# Designing a helical minibinder against prefoldin subunit 4

The surface covered by this binder lies mainly along helices from the two ends of the target chain, with a hydrophobic center bordered by polar and charged side chains. The target is prefoldin subunit 4 from Ophiocordyceps, and the binder is a 63-residue miniprotein that meets it with two helices.

Target sequence: MASFVQRRMLSKQEEEAAEEVQVRRQDQDKINKFSRLHQRALALDEEIQLKTKQKEDFDDLAMELELADEDEKVRYKIGDAFFHVPLEQAQQMLESSAASISQDKSELEDKMTTVREEMTQLKVDFRAD

Starting binder sequence: MRRRRRRRLLRRLLRLFRRIFRAMDEIEERMESGGGDSDELARLEEELASLFREFDEAFAEVP

The two are predicted to dock like this:
Amino acid sequence: MASFVQRRMLSKQEEEAAEEVQVRRQDQDKINKFSRLHQRALALDEEIQLKTKQKEDFDDLAMELELADEDEKVRYKIGDAFFHVPLEQAQQMLESSAASISQDKSELEDKMTTVREEMTQLKVDFRAD
Amino acid sequence: MRRRRRRRLLRRLLRLFRRIFRAMDEIEERMESGGGDSDELARLEEELASLFREFDEAFAEVP
């Protein structure tokens, strides 16, 4: 009993001292930078997933409109109101929206590439130490 | 003794940081060698996700 209690108390004190010695300021700086890069990557991924889903929805609707008869009018909802637009006009509106979403997604993917390159460089820098 | 909890958290973060980089390297190595074992790659990706969650939790606890 006494030896187990004594061993436990000494081990705790030794662990706390060892923990304090192992973390340098430059390590804290790299950890902080990594956390910022990781959080930015998570935010970009969420935006990319949203744009990807929006693009899929527009592409699905565009395919449905290609199956419609050429003289059909499409019900288009703005808020609570429905408007009837010619099929060709609805298709052009969808094409414009899909192009805008694709542009936004491409810009987000470029930003994600930059973040991932910075994380790789941080890994290289950490290992050179 | 007053900053021991903070120092313990920082040491844990450093260990997680090293483990994350090790896991990233292992995933890259397996992908370069052809990536034939999809079960092992999936296991490594789950391990990496778990390490990121632990890192984020520990980082949020540092004052």

Every structure here is computed, and every outcome is a prediction from the modeled interface rather than a measurement.

Target Ile31, Phe34 and Phe126 form the hydrophobic center, with Lys123 and Arg127 on one border and Asn32, Ser35, His38 and Gln39 on another. Each round makes substitutions in the template, the best design so far, which is initially the starting binder.

## The aromatic center and its borders

Round 1 changes binder phenylalanine 21 to tryptophan, which seems to hurt predicted binding badly. On the first helix, Phe21 rests against target Phe34, Lys123 and Phe126. Tryptophan reaches target Met119 but gives up Phe126. Binder Phe17 also loses target Lys30 and Ile31, and binder Glu28 loses its salt bridge to target Lys123. The larger ring probably keeps its neighbors from seating well, and the template stays.

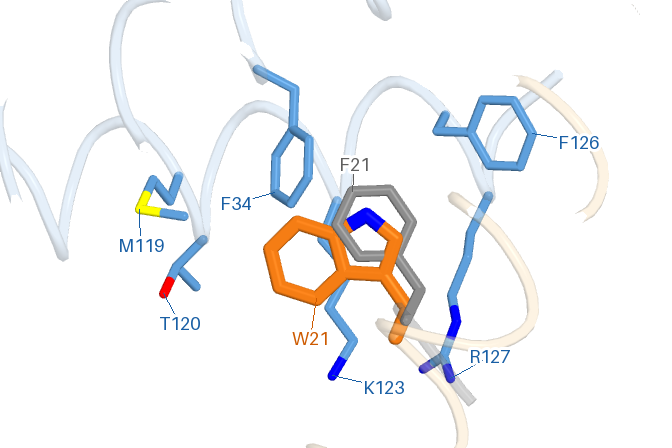
Phenylalanine 21 to tryptophan near target Phe34, Met119, Lys123 and Phe126, with the old side chain gray, the new one orange and target residues blue. Dashes in these pictures mark polar contacts in a single prediction; the discussion ignores those that don't recur across predictions.

In round 2, aspartate 56 to tyrosine renders the binder far less potent in the prediction. Asp56, on the second helix, hydrogen bonds to target His38 and Gln39. Tyrosine keeps those bonds and adds packing, but the binder shifts and its Phe55 leaves target Phe34. Accommodating a bulky ring at the border apparently disturbs the center.

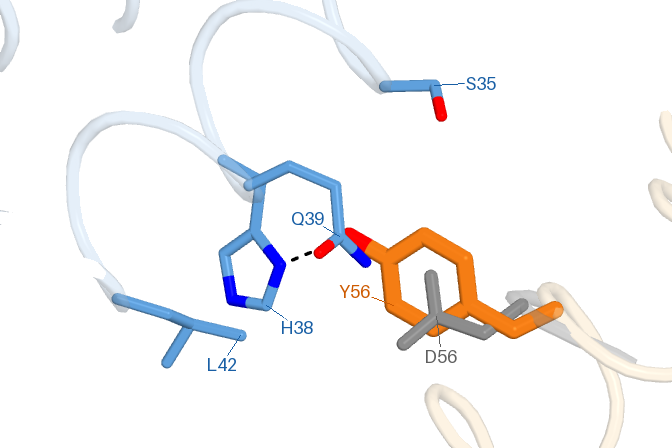
Aspartate 56 to tyrosine beside target Ser35, His38, Gln39 and Leu42.

Round 3 combines arginine 7 to methionine with phenylalanine 55 to threonine, and the pair is expected to lower affinity sharply. In the template, binder Arg7 has no steady partner, while Phe55 lies across target Ile31, Phe34 and Ser35. The variant cannot be placed reliably on the target. Losing the ring is a plausible cause, though the substitutions are not tested apart.

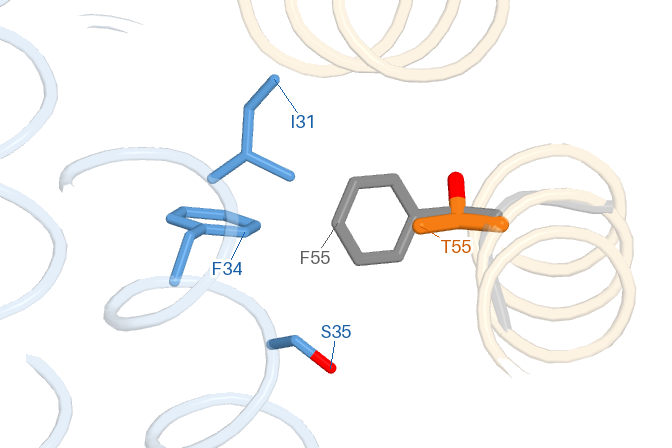
Phenylalanine 55 to threonine with target Ile31, Phe34 and Ser35.

In round 4, the predicted affinity conferred by arginine 22 to aspartate exceeds that of the template. Arg22, on the first helix, makes no lasting contact, whereas aspartate forms a salt bridge with target Arg127. Binder Phe17 also gains target Leu122. The likely explanation is charge complementarity, since an acid now faces the basic border. This variant becomes the template, and Asp22 is carried forward.

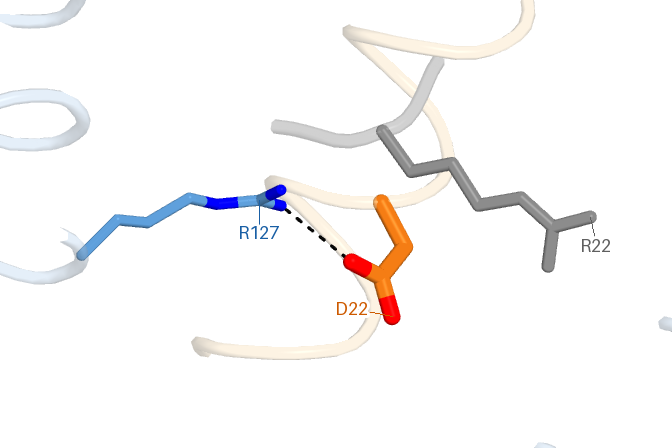
Arginine 22 to aspartate beside target Arg127.

Round 5 changes serine 50 to alanine and phenylalanine 59 to tyrosine; the variant is predicted to bind about as strongly as the template. Both sit on the second helix, where position 50 has no steady contact before or after. Tyr59 retains the ring's contacts with target Ile31, Asn32 and Ser35 and adds a hydrogen bond to Asn32. Such a bond may only repay the cost of displacing water. Neither substitution is kept in this round.

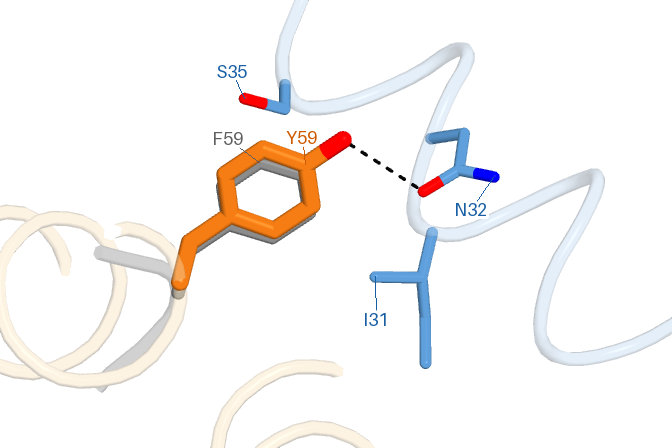
Phenylalanine 59 to tyrosine with target Ile31, Asn32 and Ser35.

Round 6 pairs phenylalanine 21 to tryptophan with aspartate 56 to tyrosine, and the prediction is strongly unfavorable. Trp21 again trades target Phe126 for Met119, and it lacks the backbone hydrogen bond to target Arg127 that Phe21 makes in this template. Tyr56 leans on target His38 and Gln39 but hydrogen bonds only to His38. Each substitution fares badly alone, and combining them in the presence of binder Asp22 brings no rescue.

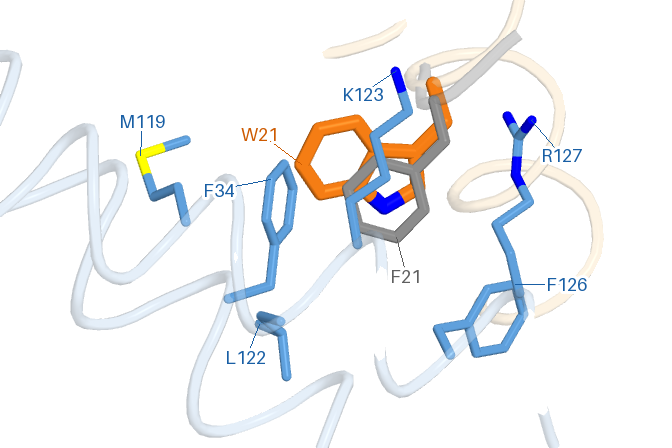
Phenylalanine 21 to tryptophan among target Phe34, Met119, Leu122, Phe126 and Arg127.

Round 7 tries phenylalanine 55 to histidine, which seems to hurt modeled binding severely. Histidine keeps target Phe34 but lets go of Ile31 and Ser35. The binder moves, its Phe17 loses target Leu122, and its Asp56 loses the hydrogen bond to target Gln39. A smaller, more polar ring probably covers this patch poorly, a reading that also fits the threonine variant in round 3.

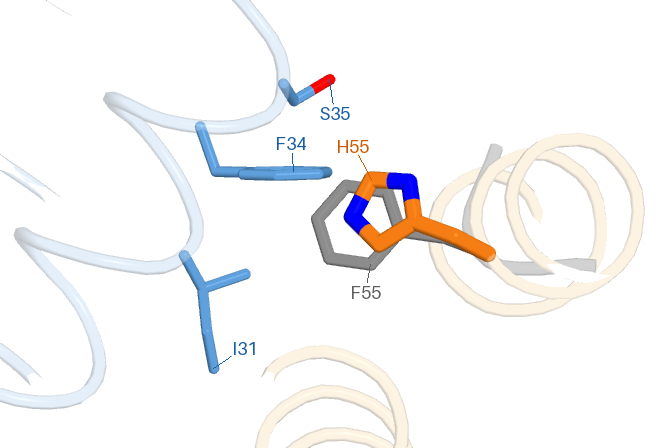
Phenylalanine 55 to histidine with target Ile31, Phe34 and Ser35.

In round 8, phenylalanine 21 to tryptophan together with phenylalanine 59 to tyrosine is predicted to render the binder less potent. Tyr59 again hydrogen bonds to target Asn32, but Trp21 loses target Phe126 and Arg127, and binder Phe17 slips off target Lys30 and Ile31. The drop is milder than in the other Trp21 rounds, for reasons the contacts do not settle. In each of them, position 21 loses target Phe126.

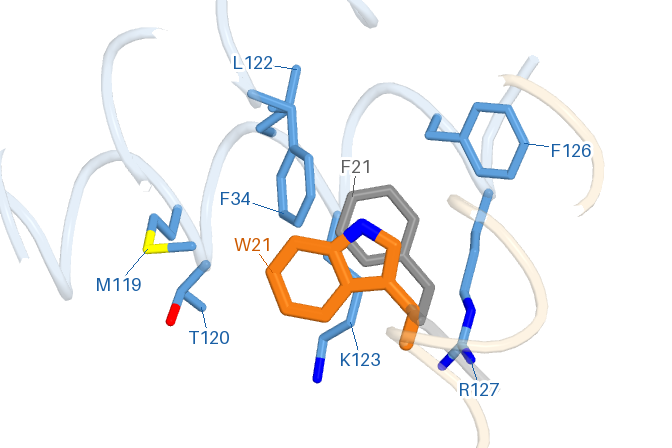
Phenylalanine 21 to tryptophan near target Phe34, Met119, Lys123, Phe126 and Arg127.

In round 9, aspartate 56 to glutamine in the binder is expected to lower affinity. Glutamine preserves the hydrogen bond to target Gln39 but merely rests against His38. It is longer than aspartate and uncharged, which suggests that this polar site prefers the reach, and perhaps the charge, of a short carboxylate. The template keeps Asp56.

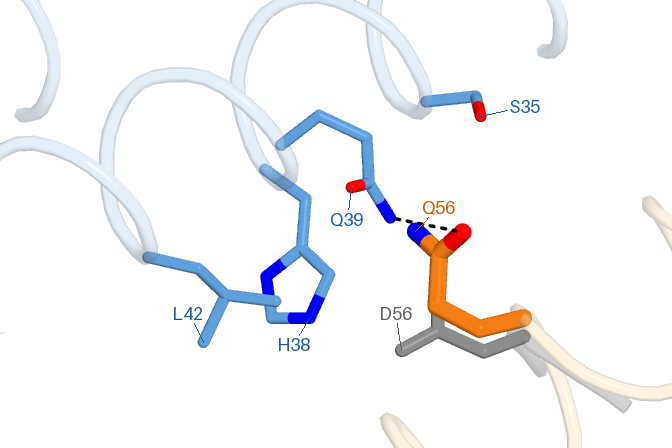
Aspartate 56 to glutamine beside target His38 and Gln39.

## Along the first helix and around the rim

In round 10, the computed affinity conferred by leucine 10 to isoleucine trails far behind that of the template. Either side chain touches target Val23 and Gln28, so the local contacts do not explain the result. Farther along the helix, binder Phe17 loses target Ile31, and binder Asp25 no longer lies against target Lys123. Isoleucine branches closer to the backbone and may alter how the whole helix sits.

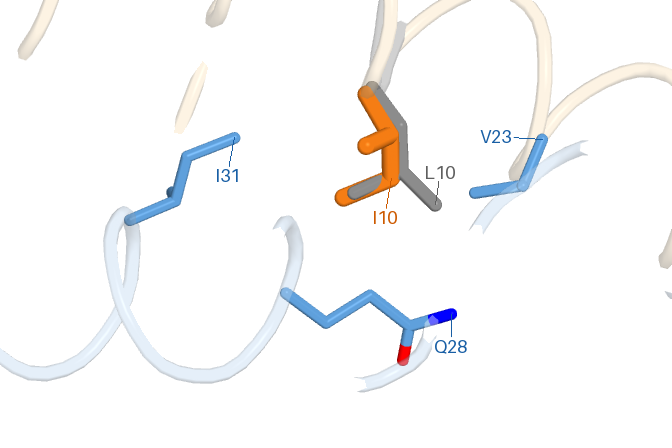
Leucine 10 to isoleucine with target Val23, Gln28 and Ile31, the old binder overlaid on the new pose.

Round 11 changes arginine 12 to alanine and aspartate 25 to leucine; the variant is predicted to bind much less strongly than the template. Binder position 12 has no steady partner in either form. Binder Asp25 makes salt bridges with target Lys123 and Arg127, whereas leucine only grazes Lys123, and binder Phe17 and Phe21 lose contacts too. Removing an acid from the basic border is the likelier cause, although the pair leaves this unproven.

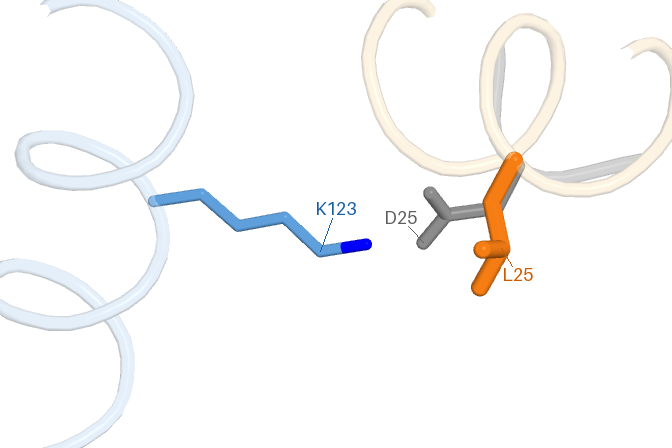
Aspartate 25 to leucine beside target Lys123, the old binder overlaid on the new pose.

Round 12 brings arginine 43 to glutamate and glutamate 54 to phenylalanine, with essentially no predicted effect. Neither of these second-helix positions engages the target steadily, before or after. That probably explains why even a charge reversal and a new aromatic ring matter so little. The template is unchanged.

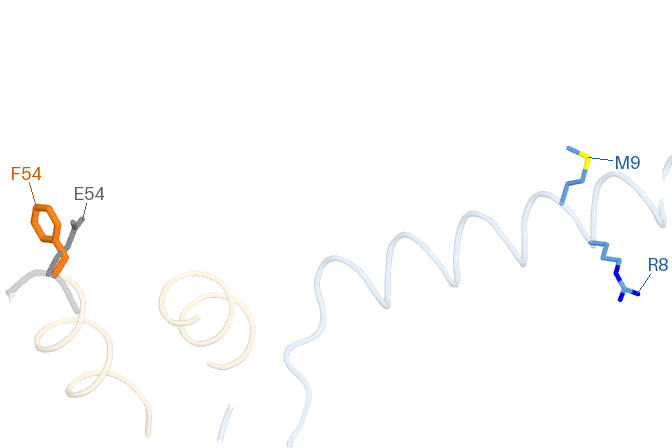
Glutamate 54 to phenylalanine with target Arg8 and Met9.

Round 13 tries arginine 19 to glutamate, which seems about neutral for predicted binding. Neither side chain finds a steady partner, though binder Arg11 gains a hydrogen bond to the backbone of target Glu19. Compare round 4: swapping arginine for an acid appears to help when the acid can reach a basic target residue. This substitution is not retained.

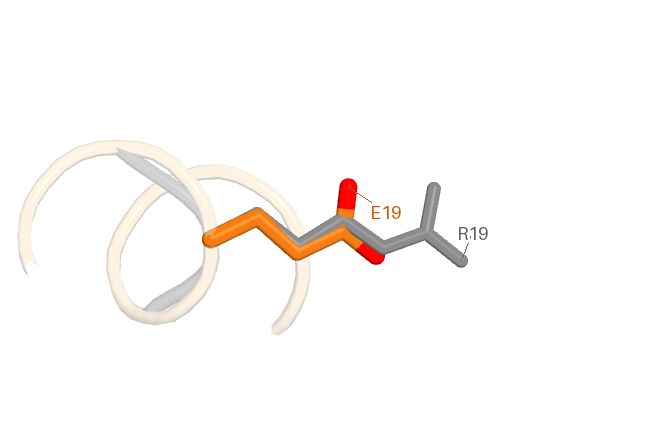
Arginine 19 to glutamate, the old binder overlaid on the new pose, with no target residue near enough to draw.

In round 14, arginine 6 to histidine with aspartate 56 to valine renders the modeled binder far less potent. Binder Arg6 only brushes target Gln28, and histidine has no steady contact. Valine cannot hydrogen bond through its side chain and scarcely reaches target His38 and Gln39. The effects are not separated, but the result agrees with the earlier replacements of binder Asp56.

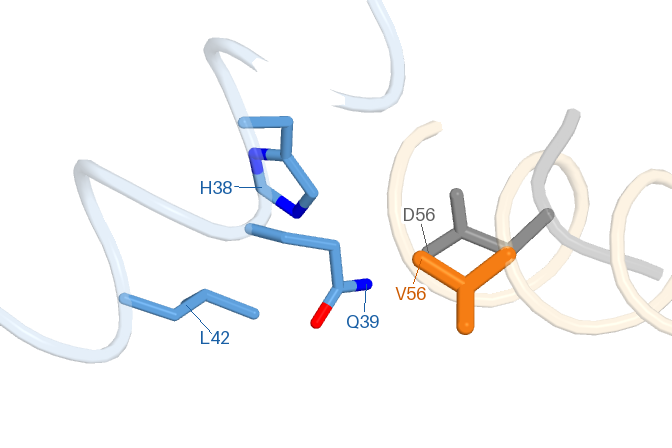
Aspartate 56 to valine beside target His38, Gln39 and Leu42.

## From the middle of the first helix toward its amino terminus

In round 15, phenylalanine 17 to glutamine and phenylalanine 59 to tyrosine are together expected to lower affinity greatly. Binder Phe17 sits centrally, touching target Lys30, Ile31, Phe34, Leu122 and Phe126. The variant has no dependable bound arrangement, so its contacts cannot be read. Since binder Tyr59 is tolerated in round 5, suspicion falls on placing a polar amide in the hydrophobic center.

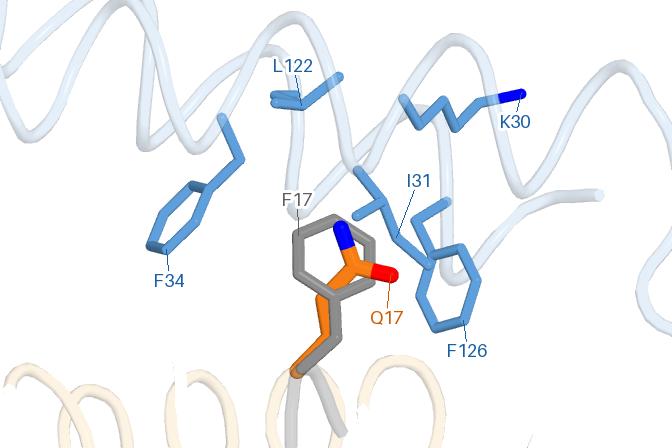
Phenylalanine 17 to glutamine among target Lys30, Ile31, Phe34, Leu122 and Phe126, the variant overlaid on the earlier design's pose.

In round 16, the predicted affinity conferred by phenylalanine 17 to methionine with phenylalanine 59 to tyrosine exceeds that of the template. Met17 keeps target Lys30, Ile31, Phe34 and Phe126 while releasing Leu122. Tyr59 lies against target Ile31 and Ser35 and hydrogen bonds to Asn32. Binder Leu10 gains target Ile31, and binder Phe21 gains target Met119. On the other hand, binder Asp25 loses its packing against target Lys123, and binder Arg18 comes near the like charge of target Arg127.

This variant differs from the previous one only at position 17, so the predictions clearly prefer methionine to glutamine there. A flexible hydrophobic chain may let its neighbors settle closer, but the gain over the template belongs to the pair. Met17 and Tyr59 join Asp22 in the new template.

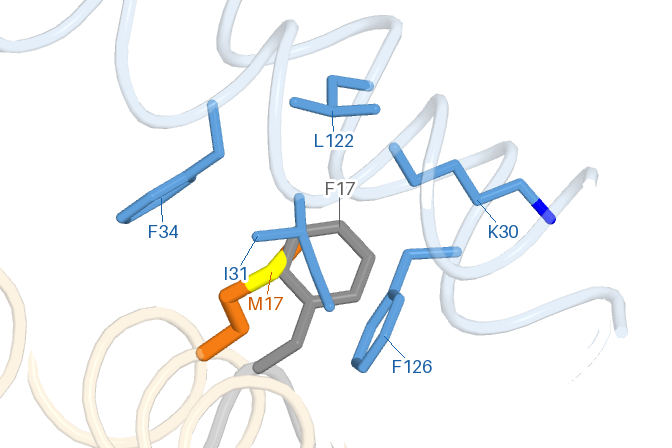
Phenylalanine 17 to methionine among target Lys30, Ile31, Phe34, Leu122 and Phe126.

Round 17 changes leucine 14 to valine and phenylalanine 21 to proline; the variant is predicted to bind far less strongly than the template. Binder Leu14 spans target Asp27, Ile31 and Phe126, while the shorter valine reaches only Phe126. Proline touches target Thr120 and Lys123, abandoning Phe34, Met119, Leu122 and Phe126. The binder shifts, and its Asp22 loses the salt bridge to target Arg127. Lost hydrophobic bulk and proline's tendency to distort a helix could both contribute.

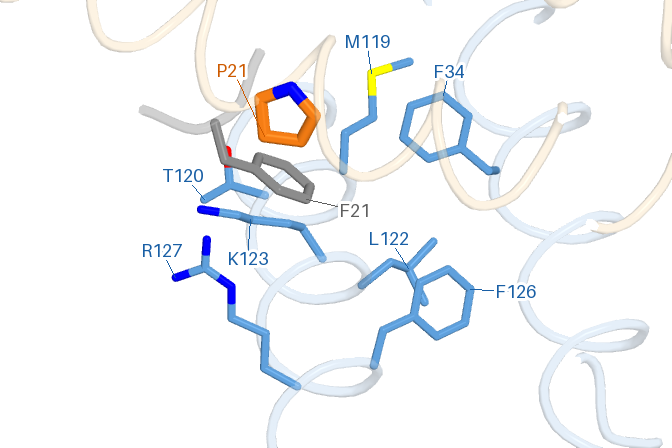
Phenylalanine 21 to proline near target Phe34, Thr120, Lys123 and Phe126.

Round 18 brings arginine 7 to histidine and arginine 11 to tyrosine, with no appreciable predicted effect. In the template, binder Arg7 rests on target Glu20, and binder Arg11 only skims the surface. His7 hydrogen bonds to the backbone of target Ala18 and Val21 and touches Gln22 and Val23, while Tyr11 lies against target Ala18 and Val21. These peripheral contacts may only offset the loss of positive charge near an acidic stretch of the target. The template stays.

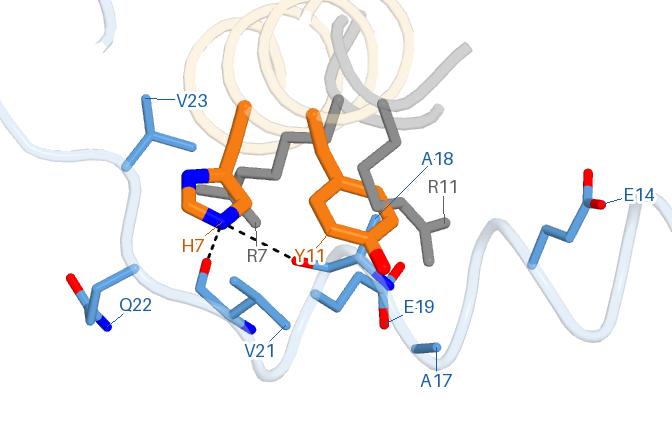
Arginine 7 to histidine and arginine 11 to tyrosine near target Ala18, Val21, Gln22 and Val23.

## The interface as a whole

The best design is the template from round 16, carrying phenylalanine 17 to methionine, arginine 22 to aspartate and phenylalanine 59 to tyrosine. It is predicted to bind far better than the starting binder, and its interface is modeled with confidence.

Final binder sequence: MRRRRRRRLLRRLLRLMRRIFDAMDEIEERMESGGGDSDELARLEEELASLFREFDEAYAEVP

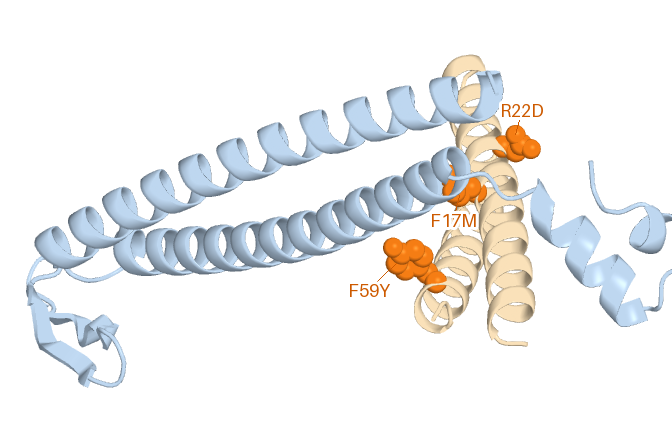
The whole final complex, with the target pale blue, the binder pale orange and the side chains that differ from the start as orange spheres.

The predictions favor a closely fitted hydrophobic face over target Ile31, Phe34 and Phe126. On the binder, that means leucine at 10, methionine or phenylalanine at 17, phenylalanine at 21 and 55, and probably leucine at 14. Position 59 accepts phenylalanine or tyrosine, with Tyr59 and Met17 the best combination tried.

At the borders, the predictions favor short acids: binder Asp22 facing target Arg127, binder Asp25 facing target Lys123 and Arg127, and binder Asp56 hydrogen bonding to target His38 and Gln39. The substitutions tried at binder positions 19, 43, 50 and 54, which lack steady partners, make little difference.

They disfavor tryptophan at binder position 21, isoleucine at 10, histidine at 55 and every replacement tried at 56. Paired substitutions also argue against glutamine at 17, threonine at 55, leucine at 25, and valine at 14 with proline at 21. Above all, the predictions favor side chains that suit their own patch of the target while leaving the hydrophobic center well seated.